The target is a DUF7683 domain-containing protein from Nocardia.

Target sequence: MRLVVTVFDNASAGLVEEVDVTAVGHESAAELLGVPFENLVYVQPLNSEQVSEISRRTGIALTVDTDKRSYFLEGQAEFPGETWPPVDADE

Starting nanobody binder, numbered sequentially along the chain: QVQLQESGGGLVQAGGSLRLSCAASGSTVRRYLMGWYRQAPGKQRELVAVIGFYNTNYADSVKGRFTISRDNAKNTVYLQMDSLRPEDTAVYYCNALSFGRGYEAYWGQGTQVTVSS

Here is the predicted structure of the unmutated complex.
């Protein structure tokens, strides 16, 4: 499972950027978000501190501007056709 | 193809409270990351709060004062706003963000919140 930060513009709700952050490590990401490891398959909203910490742990530059942008952590399937559960995964 | 309608805005004195509602139709709120955004005059729209399946997140400026919640049976998302300040004055928008193979966003028309000193 890839871990990806998705960045949306608050004014347009358009996708601005998609950054692979799998290098942060799955357990490290779960700890940072304060969620059970198994919940990483669901989209997680990120605050400014969490975005900055992901950038620091991976060495990948992520511009933090939460006044203008919204940030989410997604678990993405590595292969086409794999199910990525949306927010409504218990159906 | 969700439609969103905000309500509950108005004029309130600083220190007061309001509860905003976002009624959804055409689809269930469970399928989206639901959020509240706001736009003050002369400023860009900013995130206020977002509610997912398992967690929530808030702008730093509203933490501890605002609470987002969801009632799936009523297909409605709420924003409880307490300890209101004049700087909270804005049009508040409900948003539904779809994740998956494509990213789509749906907006309501907005509701005005005015906080007087």
């Amino acid at each position: 499972m890839r871990l990806v930060v998705t960045v949306f513009d608050n004014a347009s709700a358009g996708l601005v950027e998609e950054v692979d952050v799998t290098a942060v490590g799955h357990e490290s990401a779960a700890e940072l978000l304060g969620v059970p490891f198994e919940n990483l398959v669901y989209v997680q909203p990120l605050n400014s501190e969490q975005v900055s910490e992901i950038s620091r742990r991976t060495g990948i530059a992520l511009t933090v501007d939460t006044d203008k942008r919204s940030y989410f952590l997604e678990g993405q399937a590595e292969f086409p056709g794999e199910t990525w559960p949306p927010v409504d995964a218990d159906e | 193809q969700v439609q969103l309608q905000e309500s509950g805005g108005g004029l309130v004195q600083a220190g007061g409270s309001l509860r905003l509602s976002c009624a959804a139709s055409g689809s269930t709120v469970r399928r989206y990351l639901m959020g509240w955004y706001r736009q003050a005059p002369g400023k860009q729209r900013e995130l206020v709060a977002v509610i997912g399946f398992y967690n929530t997140n808030y702008a730093d400026s509203v933490k501890g004062r605002f609470t987002i919640s969801r009632d799936n049976a009523k297909n409605t998302v709420y924003l409880q706003m307490d300890s209101l300040r004049p700087e909270d004055t804005a049009v508040y928008y409900c948003n539904a963000l779809s994740f998956g193979r494509g990213y789509e966003a749906y907006w309501g028309q907005g509701t005005q919140v005015t906080v007087s000193s």

Every structure and binding outcome here comes from computer prediction rather than measurement.

The first trial changes the binder's Leu33 to Phe and Tyr54 to Gln, and predicted affinity falls. In the parent sequence, Leu33 in CDR1 rests against the target's Val43 and Phe72, while Tyr54 in CDR2 lies on its Asn39 and Tyr42. The variant has no reliable pose, so crowding by the new ring is only a guess.

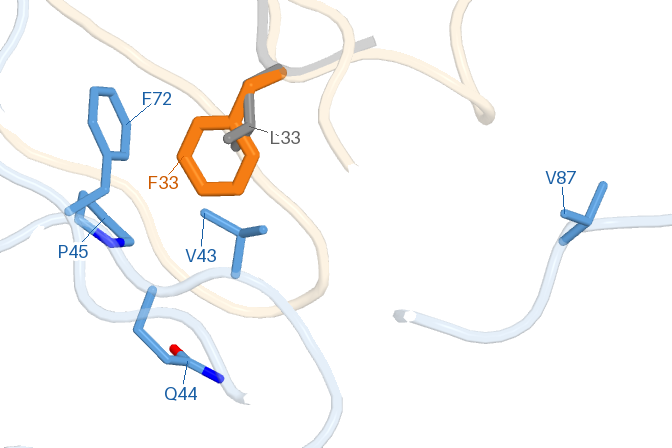
Leu33 to Phe near the target's Val43 and Phe72, with the old side chain gray, the new one orange and target residues blue. These views use one predicted model apiece and draw its polar contacts as dashes; the text follows the consensus of the predictions, so the two can differ.

Next come Gly52 to Leu and Phe99 to Asn. Predicted affinity falls sharply, and the binder cannot be placed with confidence. Gly52 has no stable contact, but Phe99 in CDR3 sits among the target's Phe8, Val43, Phe72, Glu74 and Trp84. A small polar amide probably covers that largely hydrophobic patch poorly.

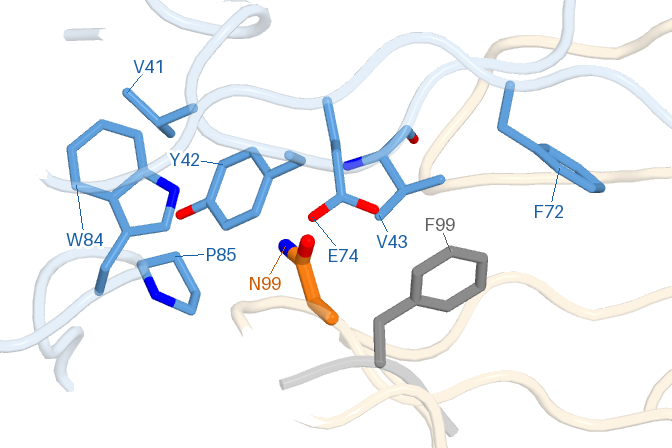
Phe99 to Asn, with the target's Val43, Phe72 and Trp84.

With Arg30 to Asp and Leu97 to Phe, predicted affinity is about level. Arg30 only grazes the target, and Asp makes no lasting contact. At position 97, Phe keeps leucine's packing against the target's Phe8 but loses Phe72. The parent sequence stays.

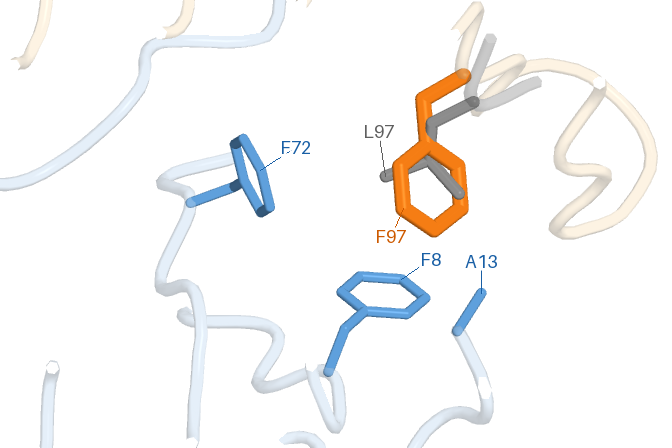
Leu97 to Phe beside the target's Phe8 and Phe72.

Pairing Phe99 to Tyr with Tyr103 to Val proves far inferior by the score. In the parent sequence, Tyr103 of CDR3 packs against the target's Phe8 and Leu15 and hydrogen bonds to Glu18 and Glu74. Valine has neither the reach nor the hydroxyl for this, though without a dependable pose the extra hydroxyl at 99 remains a suspect too.

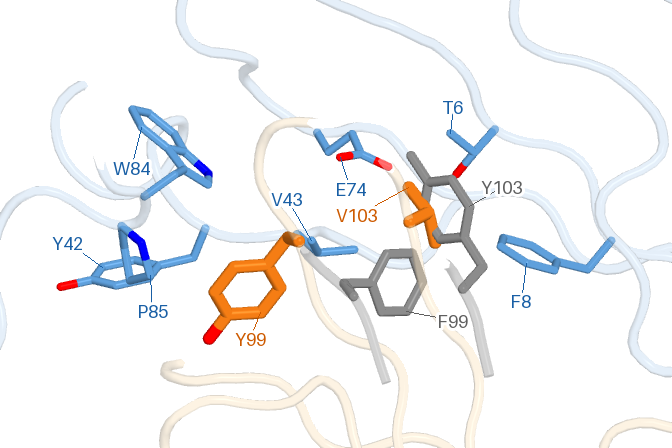
Phe99 to Tyr and Tyr103 to Val, with the target's Phe8, Val43 and Glu74.

Tyr54 to Trp and Gly100 to Gln leave predicted affinity essentially unchanged. Trp preserves the packing on the target's Asn39 and Tyr42 and adds a hydrogen bond to Asn39, while Gln100 merely brushes its Trp84 and Pro85. The extra bond brings no net benefit, and neither substitution is kept.

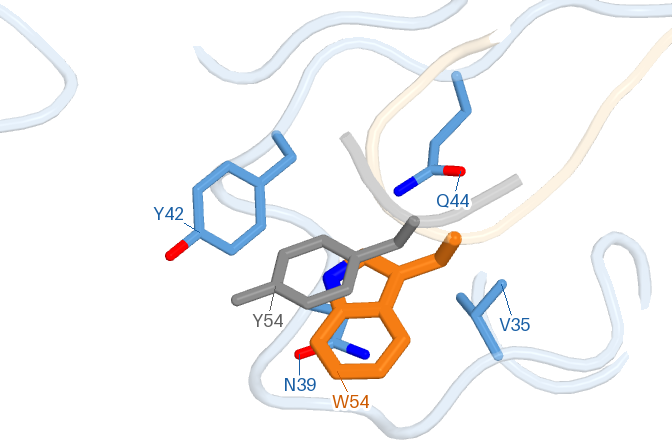
Tyr54 to Trp near the target's Asn39 and Tyr42.

Predicted affinity falls when Gly52 to Trp is combined with Arg101 to Ile. Neither original residue holds a steady contact and the new pose is uncertain, so contacts offer no explanation. Perhaps CDR2 needs glycine's small size or flexibility at 52.

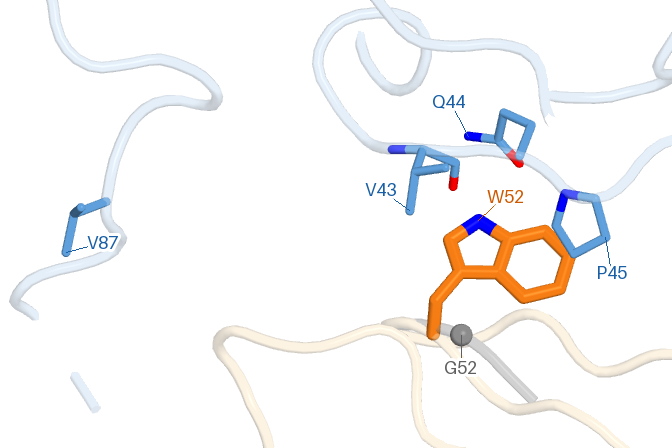
Gly52 to Trp, with the target's Val43, Gln44 and Pro45.

Arg30 to Lys with Leu33 to Asp is far inferior by the score, and yields no trustworthy pose. Lysine conserves the charge of a peripheral residue. Aspartate is the likelier problem, since it would put a charge against the target's nonpolar Val43 and Phe72.

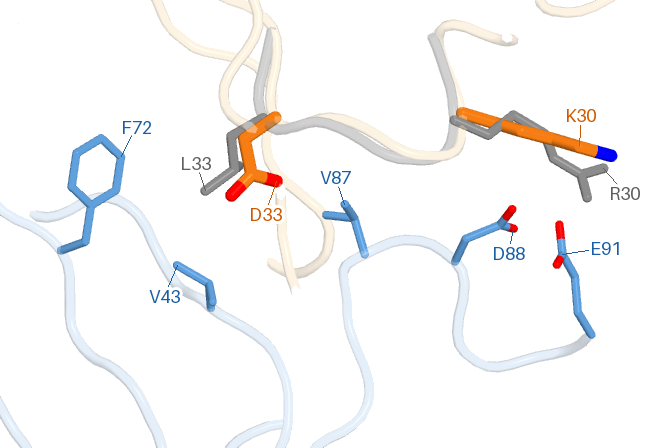
Arg30 to Lys and Leu33 to Asp, overlaid on the earlier pose, with the target's Val43, Phe72 and Glu91.

Two more CDR1 substitutions, Arg30 to Phe and Tyr32 to Lys, make predicted affinity fall. Arg30 just skims the target's Val87 and Glu91, and Tyr32 has no consistent partner. With the variant's placement unresolved, the contacts don't account for the loss.

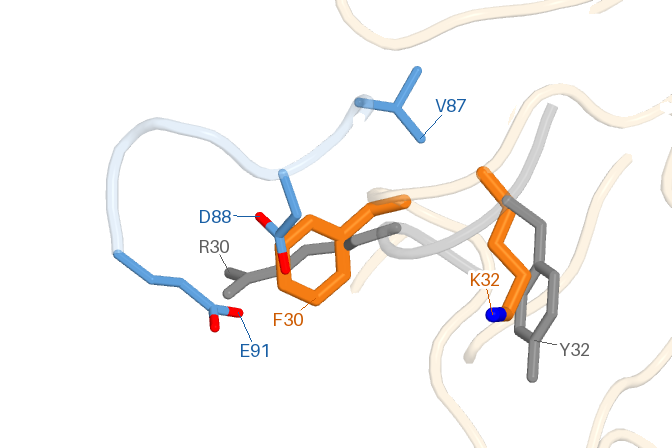
Arg30 to Phe and Tyr32 to Lys, overlaid on the earlier pose, near the target's Val87, Asp88 and Glu91.

The next trial takes Phe53 to Trp and Tyr54 to Gly, and predicted affinity rises. Phe53 hardly reaches the target's Asp90, whereas Trp53 packs on its Tyr42 and Val43 and makes a backbone hydrogen bond to Asn39. Gly54 gives up tyrosine's packing, which may free room for its neighbor to take over Tyr42. This variant becomes the parent sequence.

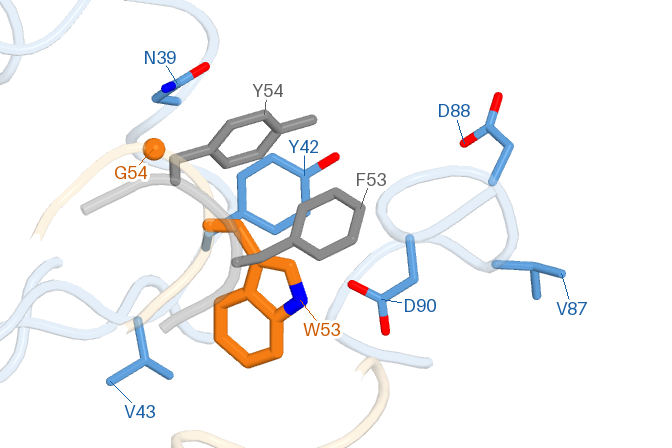
Phe53 to Trp and Tyr54 to Gly, with the target's Asn39, Tyr42 and Val43.

Trp53 to Phe together with Asn55 to Leu sends predicted affinity down steeply. The pair shrinks the ring on the target's Tyr42 and removes the amide of Asn55, a residue that hydrogen bonds to its Gln44 and rests on Pro45. No firm pose emerges, so the cost cannot be assigned to either substitution.

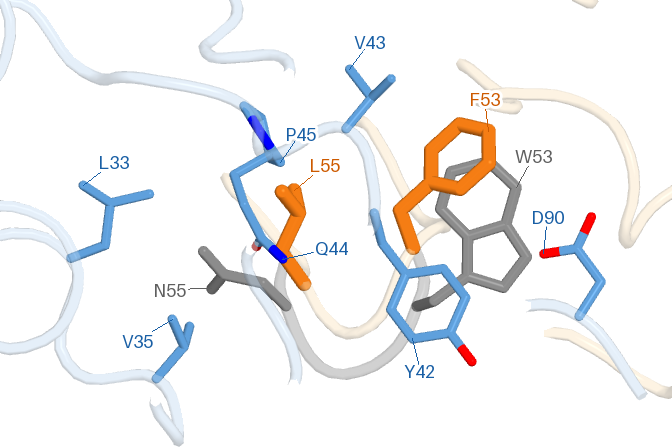
Trp53 to Phe and Asn55 to Leu, overlaid on the earlier pose, with the target's Tyr42, Gln44 and Pro45.

Gly54 to Ser and Tyr103 to Phe give a design far inferior by the score. Gly54 is scarcely in contact, while Tyr103 now hydrogen bonds to the target's Glu18, Glu74 and Gln76. Phenylalanine keeps the ring but drops the hydroxyl, a plausible cause, although the pose is unreliable and serine may contribute.

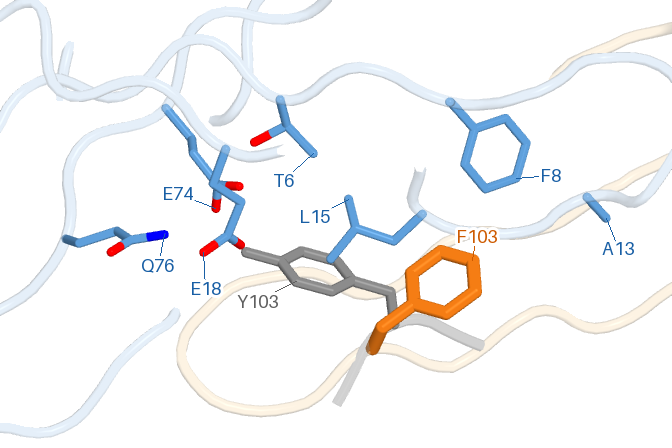
Tyr103 to Phe among the target's Phe8, Glu18, Glu74 and Gln76.

Gly54 to Glu with Asn55 to Leu is superior by the score. Glu54 packs on the target's Val35 and Asn39 and hydrogen bonds to Asn39 and Gln44. Leu55 spreads across the target's Leu33, Val35, Gln44 and Pro45, and both new residues bond to Gln44 through their backbones. Trp53 also gains a backbone-to-backbone bond with the target's Val43, though some packing by Trp53, Leu97 and Phe99 is lost.

Leu55 was part of a losing pair earlier, so its value seems to depend on its neighbors. Glu54 may take over asparagine's polar role, leaving leucine to cover the hydrophobic surface. Both substitutions are carried forward.

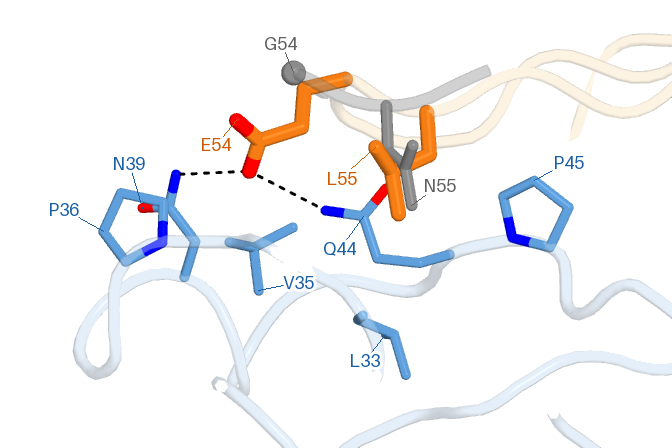
Gly54 to Glu and Asn55 to Leu, with the target's Leu33, Val35, Asn39, Gln44 and Pro45.

After Arg30 to Tyr and Arg101 to Gln, predicted affinity falls. Tyr30 picks up packing on the target's Ala89, but Gln101 loses arginine's hydrogen bonds to its Gln76 and the backbone of Ala77. Relieving a like-charge encounter with the target's Arg2 apparently isn't enough, and removing two positive charges may suit this acidic protein poorly.

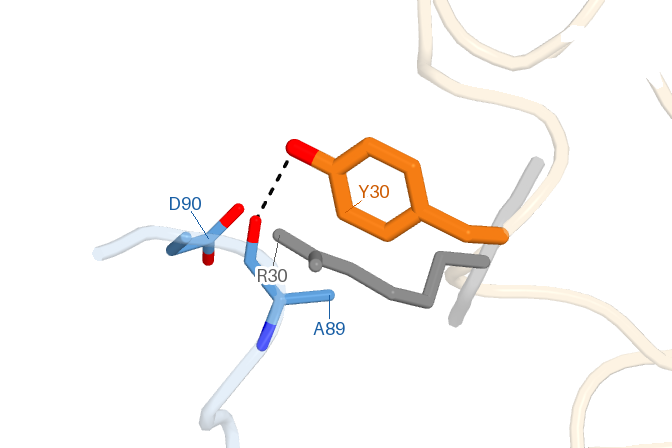
Arg30 to Tyr beside the target's Ala89 and Asp90.

Predicted affinity rises with Trp53 to Phe and Leu97 to Arg. Phe53 retains the packing on the target's Tyr42 and the backbone bond with Val43, and also packs on Asn39. Arg97 lies against the target's Phe8 as leucine did. Elsewhere, the binder's framework Gln44 and Arg45 gain contacts with the target's Ala11 and Ser12, and Arg101 no longer sits close to its Arg2. The gain may be spread over these small shifts, and this variant is the new parent sequence.

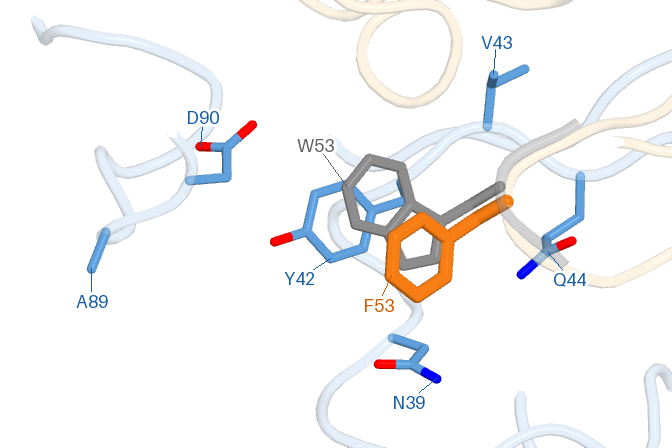
Trp53 to Phe, with the target's Asn39, Tyr42 and Val43.

Tyr103 to Arg plus Ala105 to Gln is inferior by the score. Arg103 forms salt bridges with the target's Glu18 and Glu74, and Gln105 bonds to the backbone of its Ala13. Yet tyrosine's packing on the target's Thr6, Phe8 and Leu15 disappears, as does its bond to Gln76. Charge pairing seems a poor exchange for that fit.

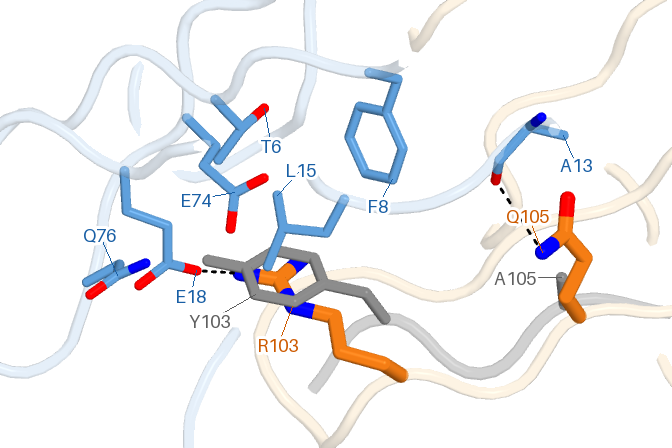
Tyr103 to Arg and Ala105 to Gln, with the target's Phe8, Ala13, Glu18 and Glu74.

When Arg97 to Val accompanies Tyr103 to Arg, predicted affinity falls a long way. Val97 still touches the target's Phe8, and Arg103 makes the same salt bridges while reaching Leu15. Tyrosine's other packing is gone, and the binder's Leu33 loses the target's Val43. The steeper drop hints that valine serves less well than arginine at 97, though position 105 also differs between these trials.

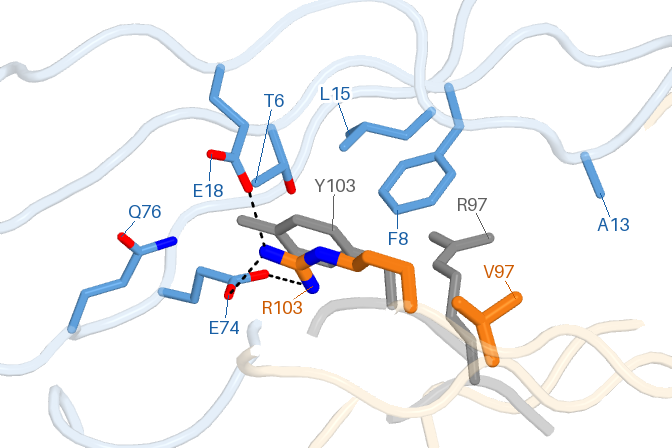
Arg97 to Val and Tyr103 to Arg, with the target's Phe8, Leu15, Glu18 and Glu74.

Glu54 to Leu and Gly100 to Trp come out far inferior by the score. Leu54 packs on the target's Val35 and Asn39 but loses the hydrogen bonds to Asn39 and Gln44. Trp100 reaches the target's Pro85 while giving up glycine's backbone bond to Glu74. Both trade hydrogen bonds for hydrophobic contact, and either could be responsible.

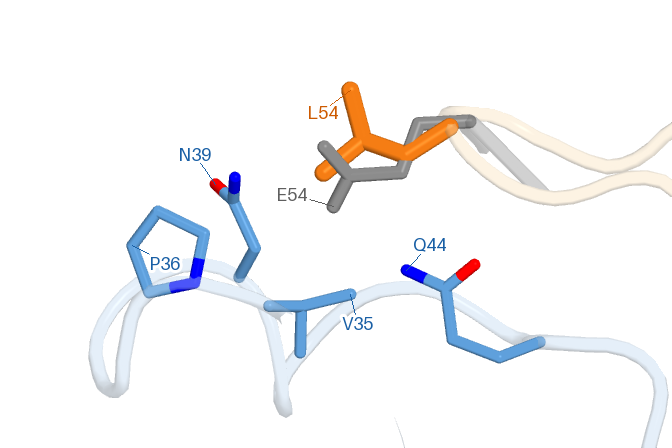
Glu54 to Leu near the target's Val35, Asn39 and Gln44.

With Arg101 to Tyr and Tyr103 to Ile, predicted affinity falls heavily and the pose becomes uncertain. In the parent sequence, Arg101 bonds to the backbone of the target's Glu82. Isoleucine at 103 cannot supply tyrosine's bonds to the target's Glu18 and Gln76, which probably adds to any cost at 101.

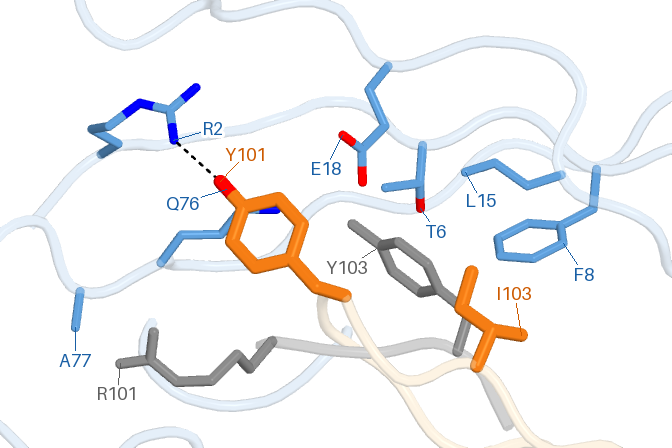
Arg101 to Tyr and Tyr103 to Ile, with the target's Phe8, Glu18 and Gln76.

Thr56 to Ser alongside Tyr103 to Arg is inferior by the score. Serine, like threonine, only glances off the target's Pro45. Arg103 again swaps tyrosine's packing for salt bridges to the target's Glu18 and Glu74, making it the likelier source of the loss.

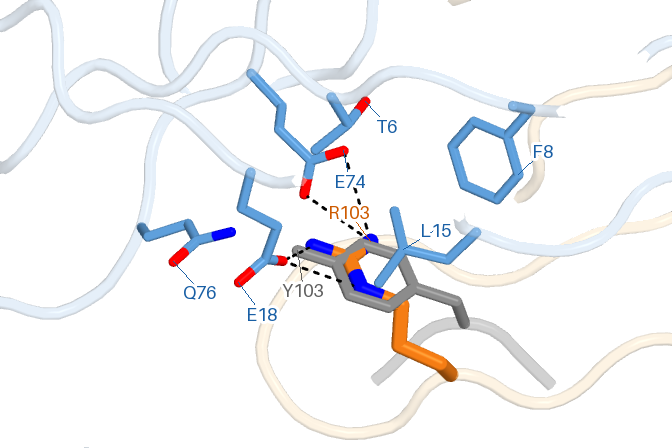
Tyr103 to Arg, with the target's Phe8, Leu15, Glu18 and Glu74.

The best design overall is the one produced by Trp53 to Phe and Leu97 to Arg. Its net changes from the start are Tyr54 to Glu, Asn55 to Leu and Leu97 to Arg. Its predicted affinity is far higher, and its interface is modelled with confidence.

Final sequence: QVQLQESGGGLVQAGGSLRLSCAASGSTVRRYLMGWYRQAPGKQRELVAVIGFELTNYADSVKGRFTISRDNAKNTVYLQMDSLRPEDTAVYYCNARSFGRGYEAYWGQGTQVTVSS

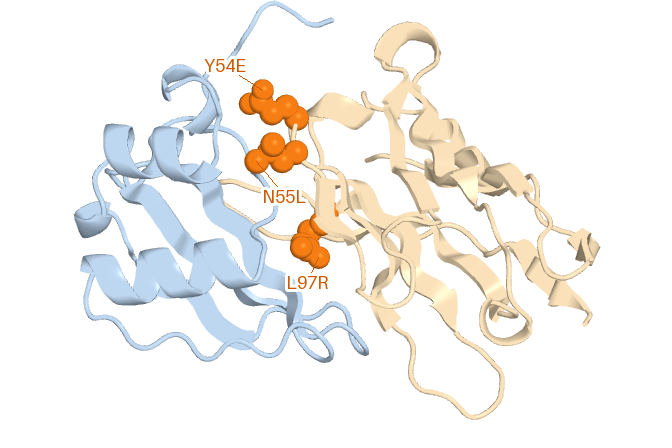
The final complex, with the target pale blue, the binder pale orange and side chains that differ from the start as orange spheres.

For this target, the predictions favor a CDR2 that mixes packing with hydrogen bonds: an aromatic ring at 53 on the target's Tyr42, Glu54 bonding to its Asn39 and Gln44, and, with that glutamate present, Leu55 over its Leu33, Val35 and Pro45. They also favor the binder's Leu33 and Phe99 as hydrophobic partners for the surface around the target's Val43. Position 97 rests on the target's Phe8, with arginine in the best design. Tyr103 offers both a ring for the target's Thr6, Phe8 and Leu15 and a hydroxyl for its Glu18 and Gln76. The binder's framework adds contacts from the target's Asn10 to Ala13.

Because substitutions came in pairs, the cautions are inferences. The predictions argue against a charge at binder position 33, bulk at 52, a small polar residue at 99, and trading the hydrogen bonds of Glu54 and Gly100 for hydrophobic side chains. Most consistently, they argue against replacing Tyr103, even with a residue that forms salt bridges.